The binder covered a surface of a SnoaL-like domain-containing protein from Gammaproteobacteria that was formed by a helix, several strands and the loops around them. All structures were computed, and all effects on binding were inferred from those models rather than measured.

Target sequence: MNSPSQTQDETRIRQLTETFEKATVRKDLDTIMAQYAADVRAFDAVGPLQFKGADAYRQHWQNCFDFCQGEGYFEISELEVNVSGDLAYSHFLSHCGGTDEKGDMQSGWMRGSRCWRRQDGDWKVVHEHFSMPFDMASGQVNFGIEPEPRAGIAS

Starting binder sequence: RRRRRRSFNLSPEVRRQLREVIREYAGNADGFARMLKELRAILRRNGVAQPSFNPWQFLAEVLSQ

This is the structural model for those sequences.
């Protein structure tokens, strides 16, 4: 935290990230898509190799939400934001999951990165990348890896 | 406290059907949305409630083992 301008921009990106987190839990696609630039380039953990443009990425979000129903959660942690002029990047861990039909909690961890550009007086995501590590021996995604506990935070 | 290890409680036959659909679409990036529709159909006709979490976790769990 160095200058008032950088602090203000970082604060705004953290606010936008919280908005995204809550909109994802609510499956509020309009709020989610408002954050992306029209020409966003996205790499999701599933589906096509890449998505070029907000229209394609909106359809992908919709397809995923149509598959999932009921109460879920999506929590972003270890968020780091770095701003330089009109460009910024952030990276984080996300904990996503929900309750299965027997009431048992199912959850797993992913990592995400977002690249931002100041556009029309606010910040827009121009690139987003979600991934999960895979297990080298099996070649399968290792959804069960958990982050290390942070000091002073119960988990 | 760490969360318990988790898996979907799917019958072996339902799990096999889900895996067959996923394998059919392996390497077909444009088929992802269609694959999800077929997976939903399998869950519905077998009386399995729709999952509440994102497709990433579901797919990984079905493919594990």
């Amino acid at each position: 935290m160095n200058s008032p301008s950088q602090t203000q921009d970082e604060t705004r990106i953290r606010q936008l990230t919280e908005t995204f987190e809550k909109a994802t839990v609510r499956k509020d696609l309009d709020t989610i898509m408002a954050q992306y630039a029209a020409d966003v380039r996205a790499f999701d953990a599933v589906g096509p190799l890449q998505f070029k443009g907000a229209d394609a990425y909106r359809q992908h979000w919709q397809n995923c939400f149509d598959f999932c129903q009921g109460e879920g959660y999506f929590e972003i942690s270890e968020l780091e934001v770095n701003v330089s002029g009109d460009l910024a990047y952030s990276h984080f861990l996300s904990h996503c999951g929900g309750t299965d039909e027997k009431g048992d909690m199912q959850s797993g961890w992913m990592r995400g990165s977002r690249c931002w550009r100041r556009q029309d007086g606010d910040w827009k995501v121009v690139h987003e990348h979600f991934s999960m590590p895979f297990d080298m021996a099996s070649g399968q995604v290792n959804f069960g890896i958990e982050p290390e506990p942070r000091a002073g935070i119960a988990s | 406290r760490r969360r318990r290890r988790r898996s979907f409680n799917l019958s072996p036959e339902v799990r096999r059907q889900l895996r067959e659909v996923i394998r059919e679409y392996a390497g077909n990036a444009d088929g992802f949305a269609r694959m999800l529709k077929e997976l939903r159909a399998i869950l519905r006709r077998n009386g399995v409630a729709q999952p509440s979490f994102n497709p990433w976790q579901f797919l990984a769990e079905v493919l594990s083992q």

In the starting model, the second helix of the 65-residue binder lay against target Val46 to Pro48 and the target helix bearing His60, Asn63 and Phe67. The following binder loop ran past target Gln69 and Gly97 to Thr99, and the third helix reached target Met110, Met132 and Phe143. All mutations were in the binder. Each variant was built on and compared with the reference, the best design up to that point.

Variant 1, p.Arg3Lys, left predicted affinity essentially unchanged. In the binder's N-terminal loop, Arg3 had only grazed target Met105 and Glu146, and lysine grazed Met105. The exchange preserved the positive charge at a position with little hold on the target. The starting design remained the reference.

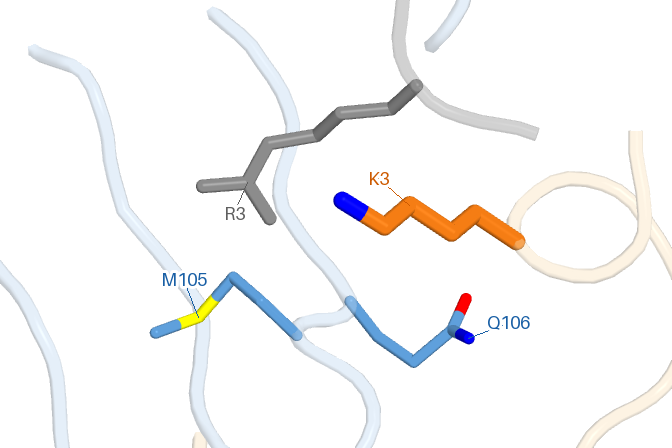
The site of p.Arg3Lys near target Met105 and Gln106, with the old binder superimposed on the new pose and, as in all close-ups, the old side chain gray, the new one orange and target residues blue. In every panel, a dashed line is a polar contact in that particular model; only those that persist from model to model count as bonds in the text.

Variant 2 combined p.Leu36Lys, p.Arg40Gln and p.Ser52Gly and was predicted to bind worse. In the reference, Leu36 and Arg40 of the second helix packed against target Phe67, Arg40 also hydrogen-bonded to the backbone of target Asp66, and loop residue Ser52 bonded to the backbone of target Thr99. The variant could not be placed reliably on the target, so its contacts were unknown. A charge beside the aromatic ring or a more flexible loop could have been costly, but the effects were not separable. The mutations were discarded.

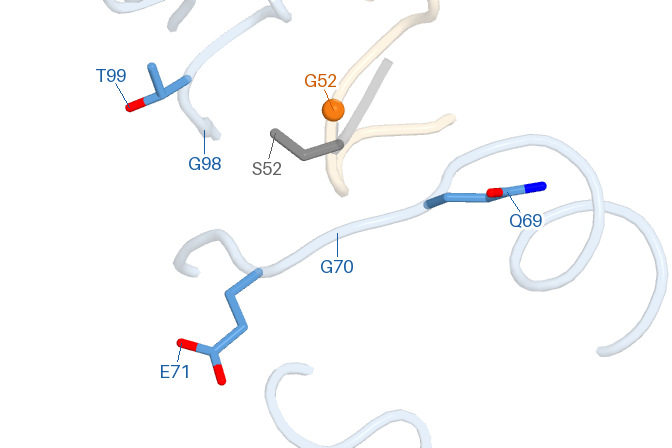
The site of p.Ser52Gly, with target Gln69, Gly70, Glu71, Gly98 and Thr99.

Variant 3, p.Asn54Met, was predicted to improve binding. Asn54, in the loop just before the third helix, had made marginal contact with target Cys68 and Cys96, and methionine only brushed Cys68. Elsewhere, binder Leu39 lost its packing against target Phe67, as did binder Trp56 against target Val46. A flexible, nonpolar side chain may have suited the neighborhood better than an amide, but the contacts did not explain the gain. This variant became the reference.

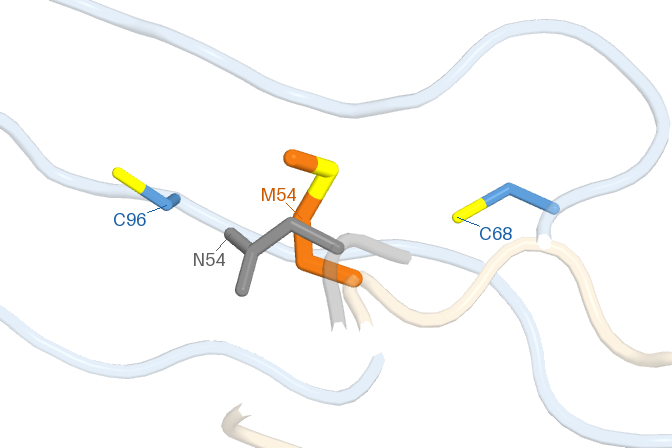
The site of p.Asn54Met, with target Cys68 and Cys96.

Variant 4, p.Phe32Trp, had no appreciable effect on predicted binding. From the second helix, both aromatic side chains packed against target Val46, Gly47 and His60, and binder Pro55 gained contact with target Cys68. The site apparently had room for the larger ring but offered it no additional partner. Phe32 was retained.

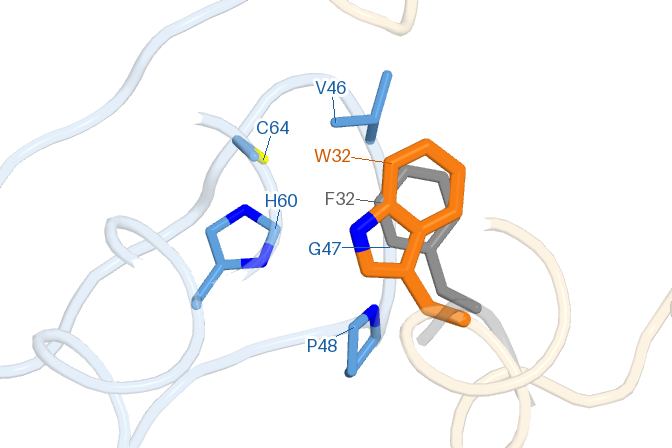
The site of p.Phe32Trp, with target Val46, Gly47, Pro48, His60 and Cys64.

In variant 5, with p.Phe32Leu, p.Phe58Ile and p.Leu63Arg, predicted affinity fell. Phe32 had lain against target Val46, Gly47 and His60. In the third helix, Phe58 had packed against target Phe67, and the backbone of Leu63 had hydrogen-bonded to target Gln140. No dependable model of the new complex emerged. Replacing two flat rings with smaller, branched side chains might have weakened the packing, although the added charge could also have contributed. None of these mutations was kept.

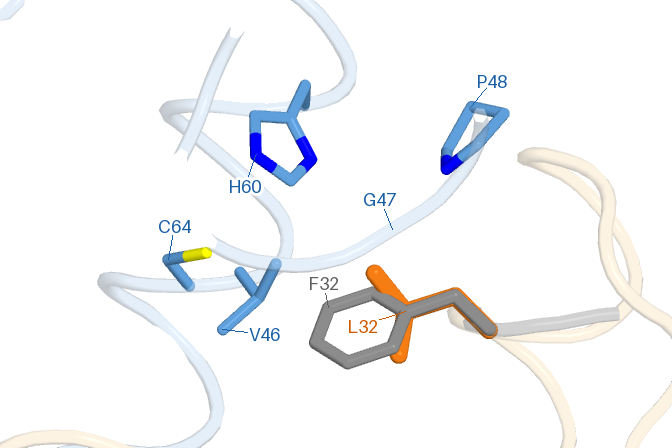
The site of p.Phe32Leu, with target Val46, Gly47, Pro48, His60 and Cys64.

Variant 6 carried p.Arg4Tyr, p.Phe53Ser and p.Trp56Phe and was predicted to bind about as well as the reference. Arg4 had skimmed target Gln106, whereas tyrosine found no stable partner. Loop residue Phe53 had packed against target Gly98, Asp100 and Gln106, while serine made only glancing contacts. In the third helix, Phe56 kept the tryptophan's contacts with target Cys96, Met110 and Met132 but not with Gly108 or Phe143. Binder Gln57 gained a hydrogen bond to the backbone of target Cys96. That bond and the continued aromatic packing may have offset the losses. The reference was unchanged.

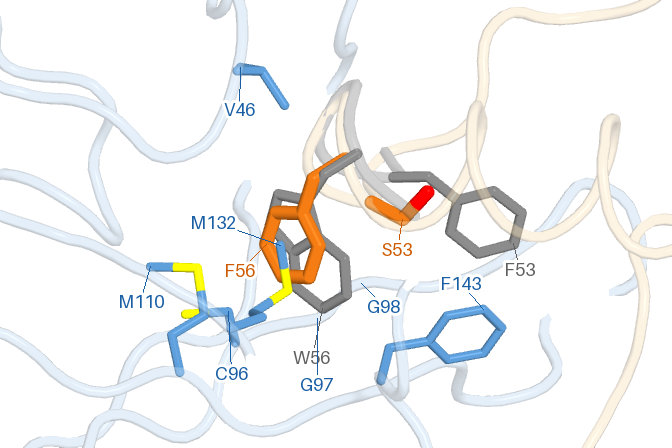
The sites of p.Trp56Phe and p.Phe53Ser, with target Val46, Cys96, Gly97, Gly98, Met110, Met132 and Phe143.

With p.Ser7Leu, variant 7, predicted affinity rose sharply. Ser7, in the N-terminal loop, had made no persistent contact, whereas leucine packed against target Gln106. Binder Tyr25 now lay against target Gly47 and hydrogen-bonded to its backbone, and binder Gln50 packed against target Phe67. Contacts of binder Ala29 with target Pro48 and of binder Trp56 with target Gly108 were lost. The longer, nonpolar side chain probably helped to anchor a loose segment, and the distant changes suggested a wider resettling of the binder. Leu7 was carried forward.

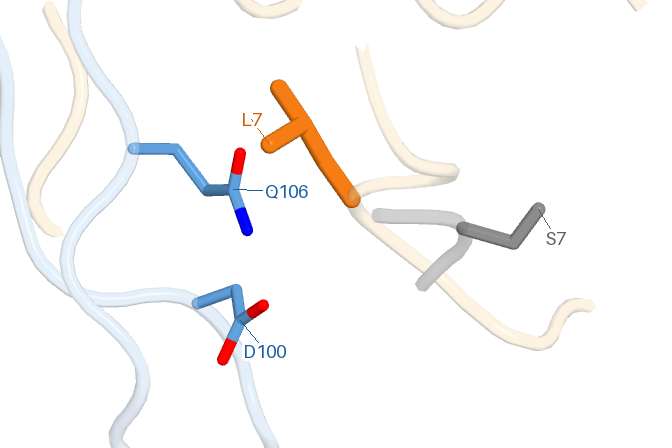
The site of p.Ser7Leu, with target Asp100 and Gln106.

Variant 8, comprising p.Arg40Lys, p.Ser52Ala and p.Gln57Phe, was predicted to bind better. Lys40 preserved the arginine's bond to the backbone of target Asp66 and its packing against Phe67. Ala52 gave up the serine's bond to target Thr99, but packed against Gly98 and hydrogen-bonded through its own backbone to Lys27. In the third helix, Gln57 had touched the target only lightly, whereas phenylalanine packed against target Cys96, Ser107, Gly108, Met110, Met132 and Phe143. Binder Phe8 gained contact with target Gln106, and binder Leu39 and Leu43 with target Phe67, while binder Gln50 lost its interactions with target Asp66 to Cys68. Filling a largely nonpolar site with a ring was a plausible source of the gain, though it was not tested alone. All three mutations entered the reference.

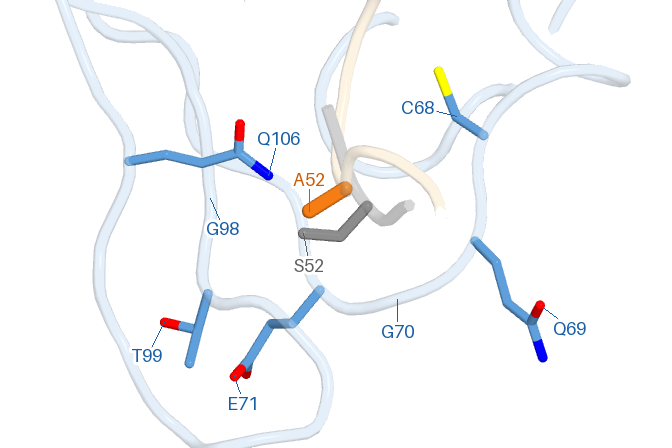
The site of p.Ser52Ala, with target Cys68 to Glu71, Gly98, Thr99 and Gln106.

Variant 9 introduced p.Ala49Pro, p.Gln50Pro and p.Gln65Asp, which together were predicted to improve binding. Loop position 49 shifted its packing from target Glu101 to Asp100 and Lys102. Pro50 stayed against target Gln69 but lacked the glutamine's bond to the backbone of Phe67. At the C-terminus, Gln65 had grazed target Gln140, whereas aspartate hydrogen-bonded to it through both backbone and side chain. Binder Ala52 also gained contact with target Gly70. The prolines may have stiffened the loop in a suitable shape and the aspartate may have secured the chain end, but their shares were unresolved. This variant became the reference.

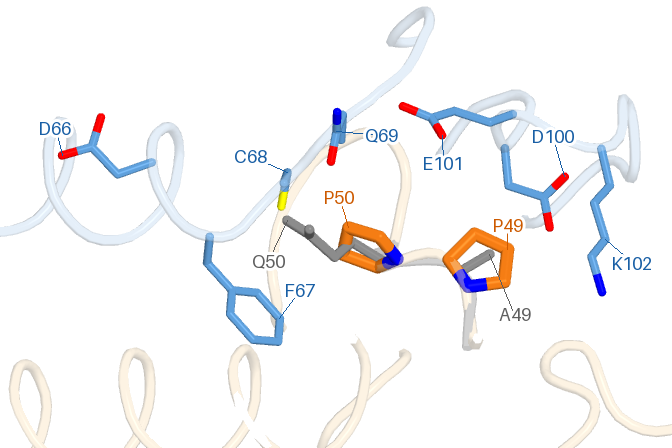
The sites of p.Gln50Pro and p.Ala49Pro, with target Asp66 to Gln69 and Asp100 to Lys102.

Variant 10, p.Phe32Ala, was predicted to impair binding severely. Alanine kept none of the ring's contacts with target Val46, Gly47 and His60, and binder Tyr25 no longer packed against Gly47. Given that tryptophan had been tolerated, this site appeared to need a large side chain to reach across from the second helix. The mutation was rejected.

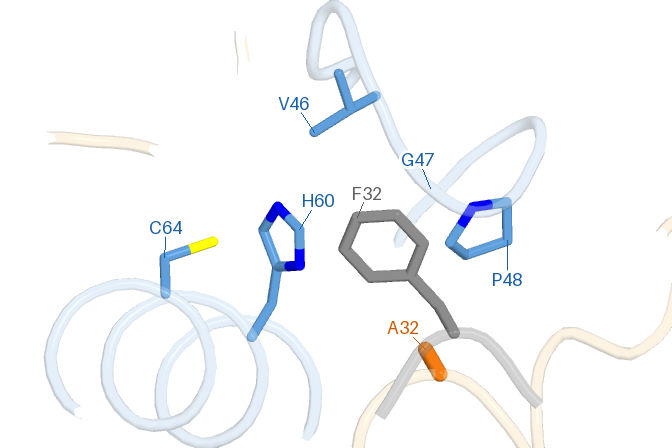
The site of p.Phe32Ala, with target Val46, Gly47, Pro48, His60 and Cys64.

Variant 11, p.Ala60Val, lowered predicted affinity. Both residues packed from the third helix against target Val141 and Phe143, and binder Phe32 gained contact with target Pro48, so the contacts did not account for the decline. Valine's branched side chain may have crowded a close approach, and it is also less favorable in a helix. Ala60 was retained.

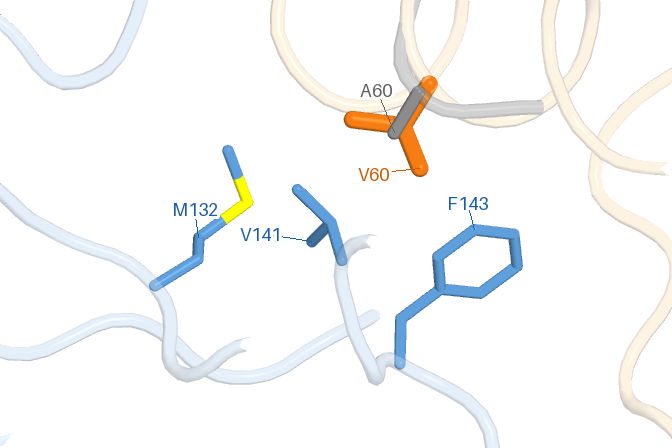
The site of p.Ala60Val, with target Met132, Val141 and Phe143.

Variant 12, p.Trp56Lys, was predicted to bind worse. Trp56 had hydrogen-bonded to target Asp44 and packed against Val46, Cys96 and Met110. Lysine formed a salt bridge with Asp44 and packed against Val46, Met110 and Met132. The backbone of binder Leu63 gained a bond to target Gln140, but binder Met54 lost contact with target Cys64, and binder Phe57 with target Ser107 and Met110. The salt bridge probably could not repay the cost of burying a charge and removing a ring that supported neighboring residues. Trp56 was kept.

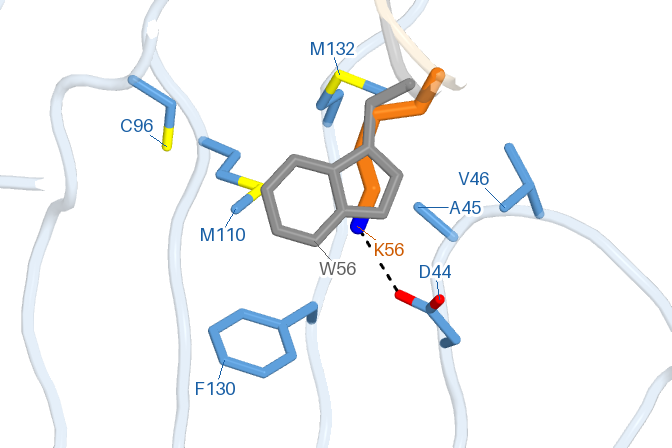
The site of p.Trp56Lys, with target Asp44, Ala45, Val46, Cys96, Met110, Phe130 and Met132.

Together, p.Ala33Gly, p.Ala52Val and p.Phe57Leu in variant 13 were predicted to impair binding. Position 33, in the second helix, only brushed target Asn63 with either residue. Val52 packed against target Gly98 and Asp100 but lost the alanine's backbone bonds to Lys27 and Gln106 and its packing against Gly70 and Thr99. Leu57 touched target Gln106, Ser107 and Phe143 but no longer reached Cys96, Gly108 or the methionines. Binder Trp56 lost target Asp44 and Val46 while gaining Gly108. A displaced loop, an underfilled site and a glycine-weakened helix were all possible causes. The reference stood.

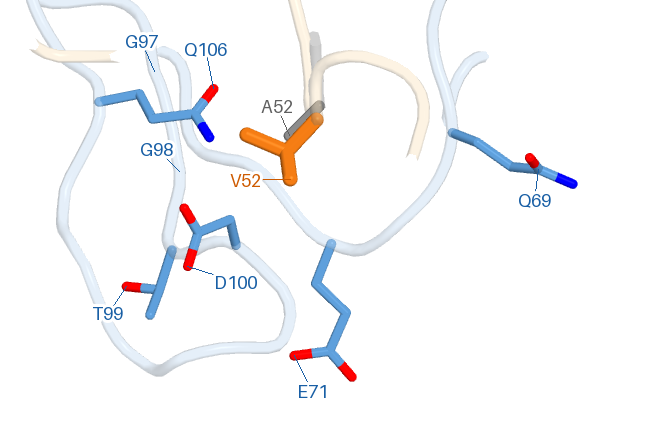
The site of p.Ala52Val, with target Gln69, Glu71, Gly97 to Asp100 and Gln106.

Predicted affinity fell in variant 14, p.Gly27Met. Gly27, in the loop before the second helix, had lightly touched target Pro48, and methionine made no lasting contact. Binder Tyr25 lost its packing against target Gly47, while binder Trp56 gained contact with target Phe74. Glycine may have allowed a backbone turn that positioned Tyr25, so it could have mattered despite its slight contact. The mutation was not adopted.

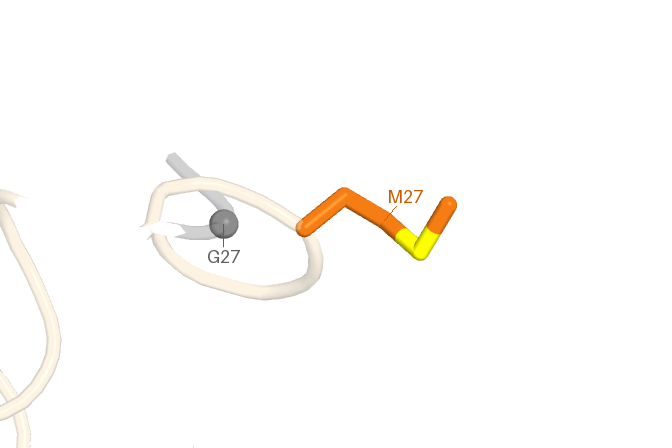
The site of p.Gly27Met, with no target residue close enough to be drawn.

Variant 15, with p.Arg2Gly, p.Leu36Pro and p.Ser64Asn, was predicted to bind much worse. Position 2 had no stable target contact before or after. Pro36 kept the leucine's contact with target Phe67 but not with Asn63. Where Ser64 had grazed target Gln140, asparagine packed against it and bonded to the backbone of Val141. Binder Tyr25, Ala52 and Met54 lost their packing against target Gly47, Gly70 and Cys64, respectively. Proline lacks the amide hydrogen needed within a helix, so distortion of the second helix was a likely but unisolated cause. The mutations were discarded.

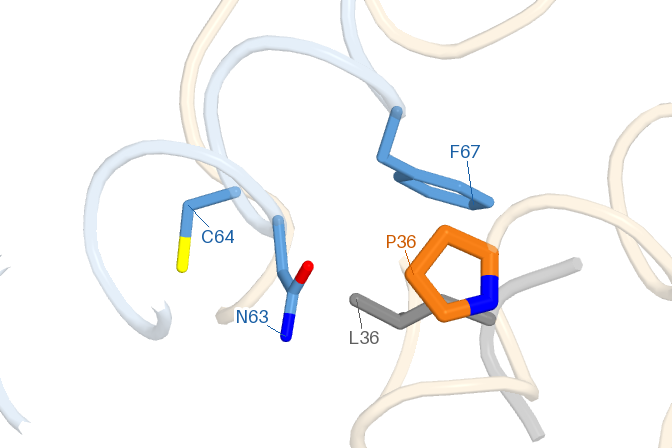
The site of p.Leu36Pro, with target Asn63, Cys64 and Phe67.

Variant 16, p.Leu36Gln, caused a large fall in predicted affinity. Glutamine retained the leucine's contact with target Asn63 but lost Phe67. Binder Phe8, Ala52 and Phe57 also lost their packing against target Gln106, Gly98 and Ser107, respectively. Because glutamine is well accommodated in helices, the result pointed to a need for nonpolar packing against Phe67, in keeping with the variants that contained lysine or proline here. Leu36 was retained.

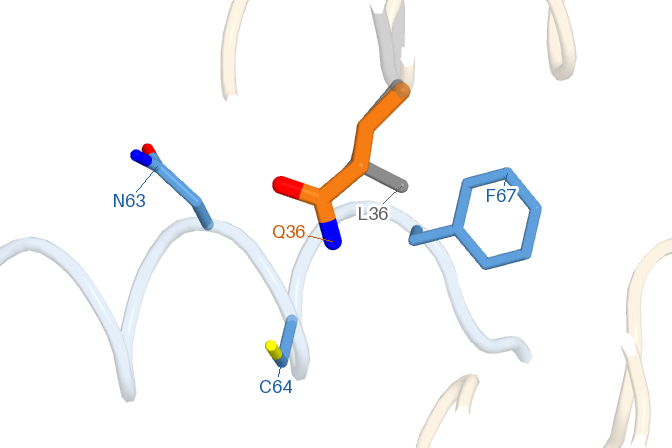
The site of p.Leu36Gln, with target Asn63, Cys64 and Phe67.

The best design overall was variant 9, which carried p.Ser7Leu, p.Arg40Lys, p.Ala49Pro, p.Gln50Pro, p.Ser52Ala, p.Asn54Met, p.Gln57Phe and p.Gln65Asp. It was predicted to bind far better than the starting design, and its interface was modelled with confidence. In that model, binder Met54 packed against target Trp61, Cys64 and Phe65, and binder Leu7 reached target Phe143 as well as Gln106.

Final binder sequence: RRRRRRLFNLSPEVRRQLREVIREYAGNADGFARMLKELKAILRRNGVPPPAFMPWFFLAEVLSD

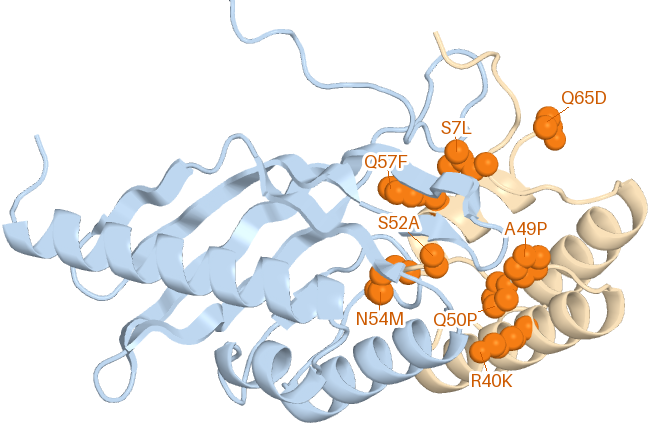
The whole final complex, with the target pale blue, the binder pale orange and side chains that differ from the starting design as orange spheres.

Taken together, the predictions favored a binder that covered the target's nonpolar patches with well-fitted side chains. These were a large aromatic at binder position 32 against target Val46, Gly47 and His60, leucine at 36 against target Phe67, leucine at 7 against target Gln106, and methionine at 54 beside the target helix. Aromatic residues at binder positions 56 and 57 suited the site around target Cys96 and Met110. Small residues were preferred in the binder as alanine at 60 and glycine at 27. Support for Phe57, Lys40, Ala52, Pro49, Pro50 and Asp65 came only from combined mutations. The predictions argued against truncating position 32, placing a polar residue or proline at 36, enlarging 27 or 60, and exchanging the ring at 56 for a charge, even one that formed a salt bridge.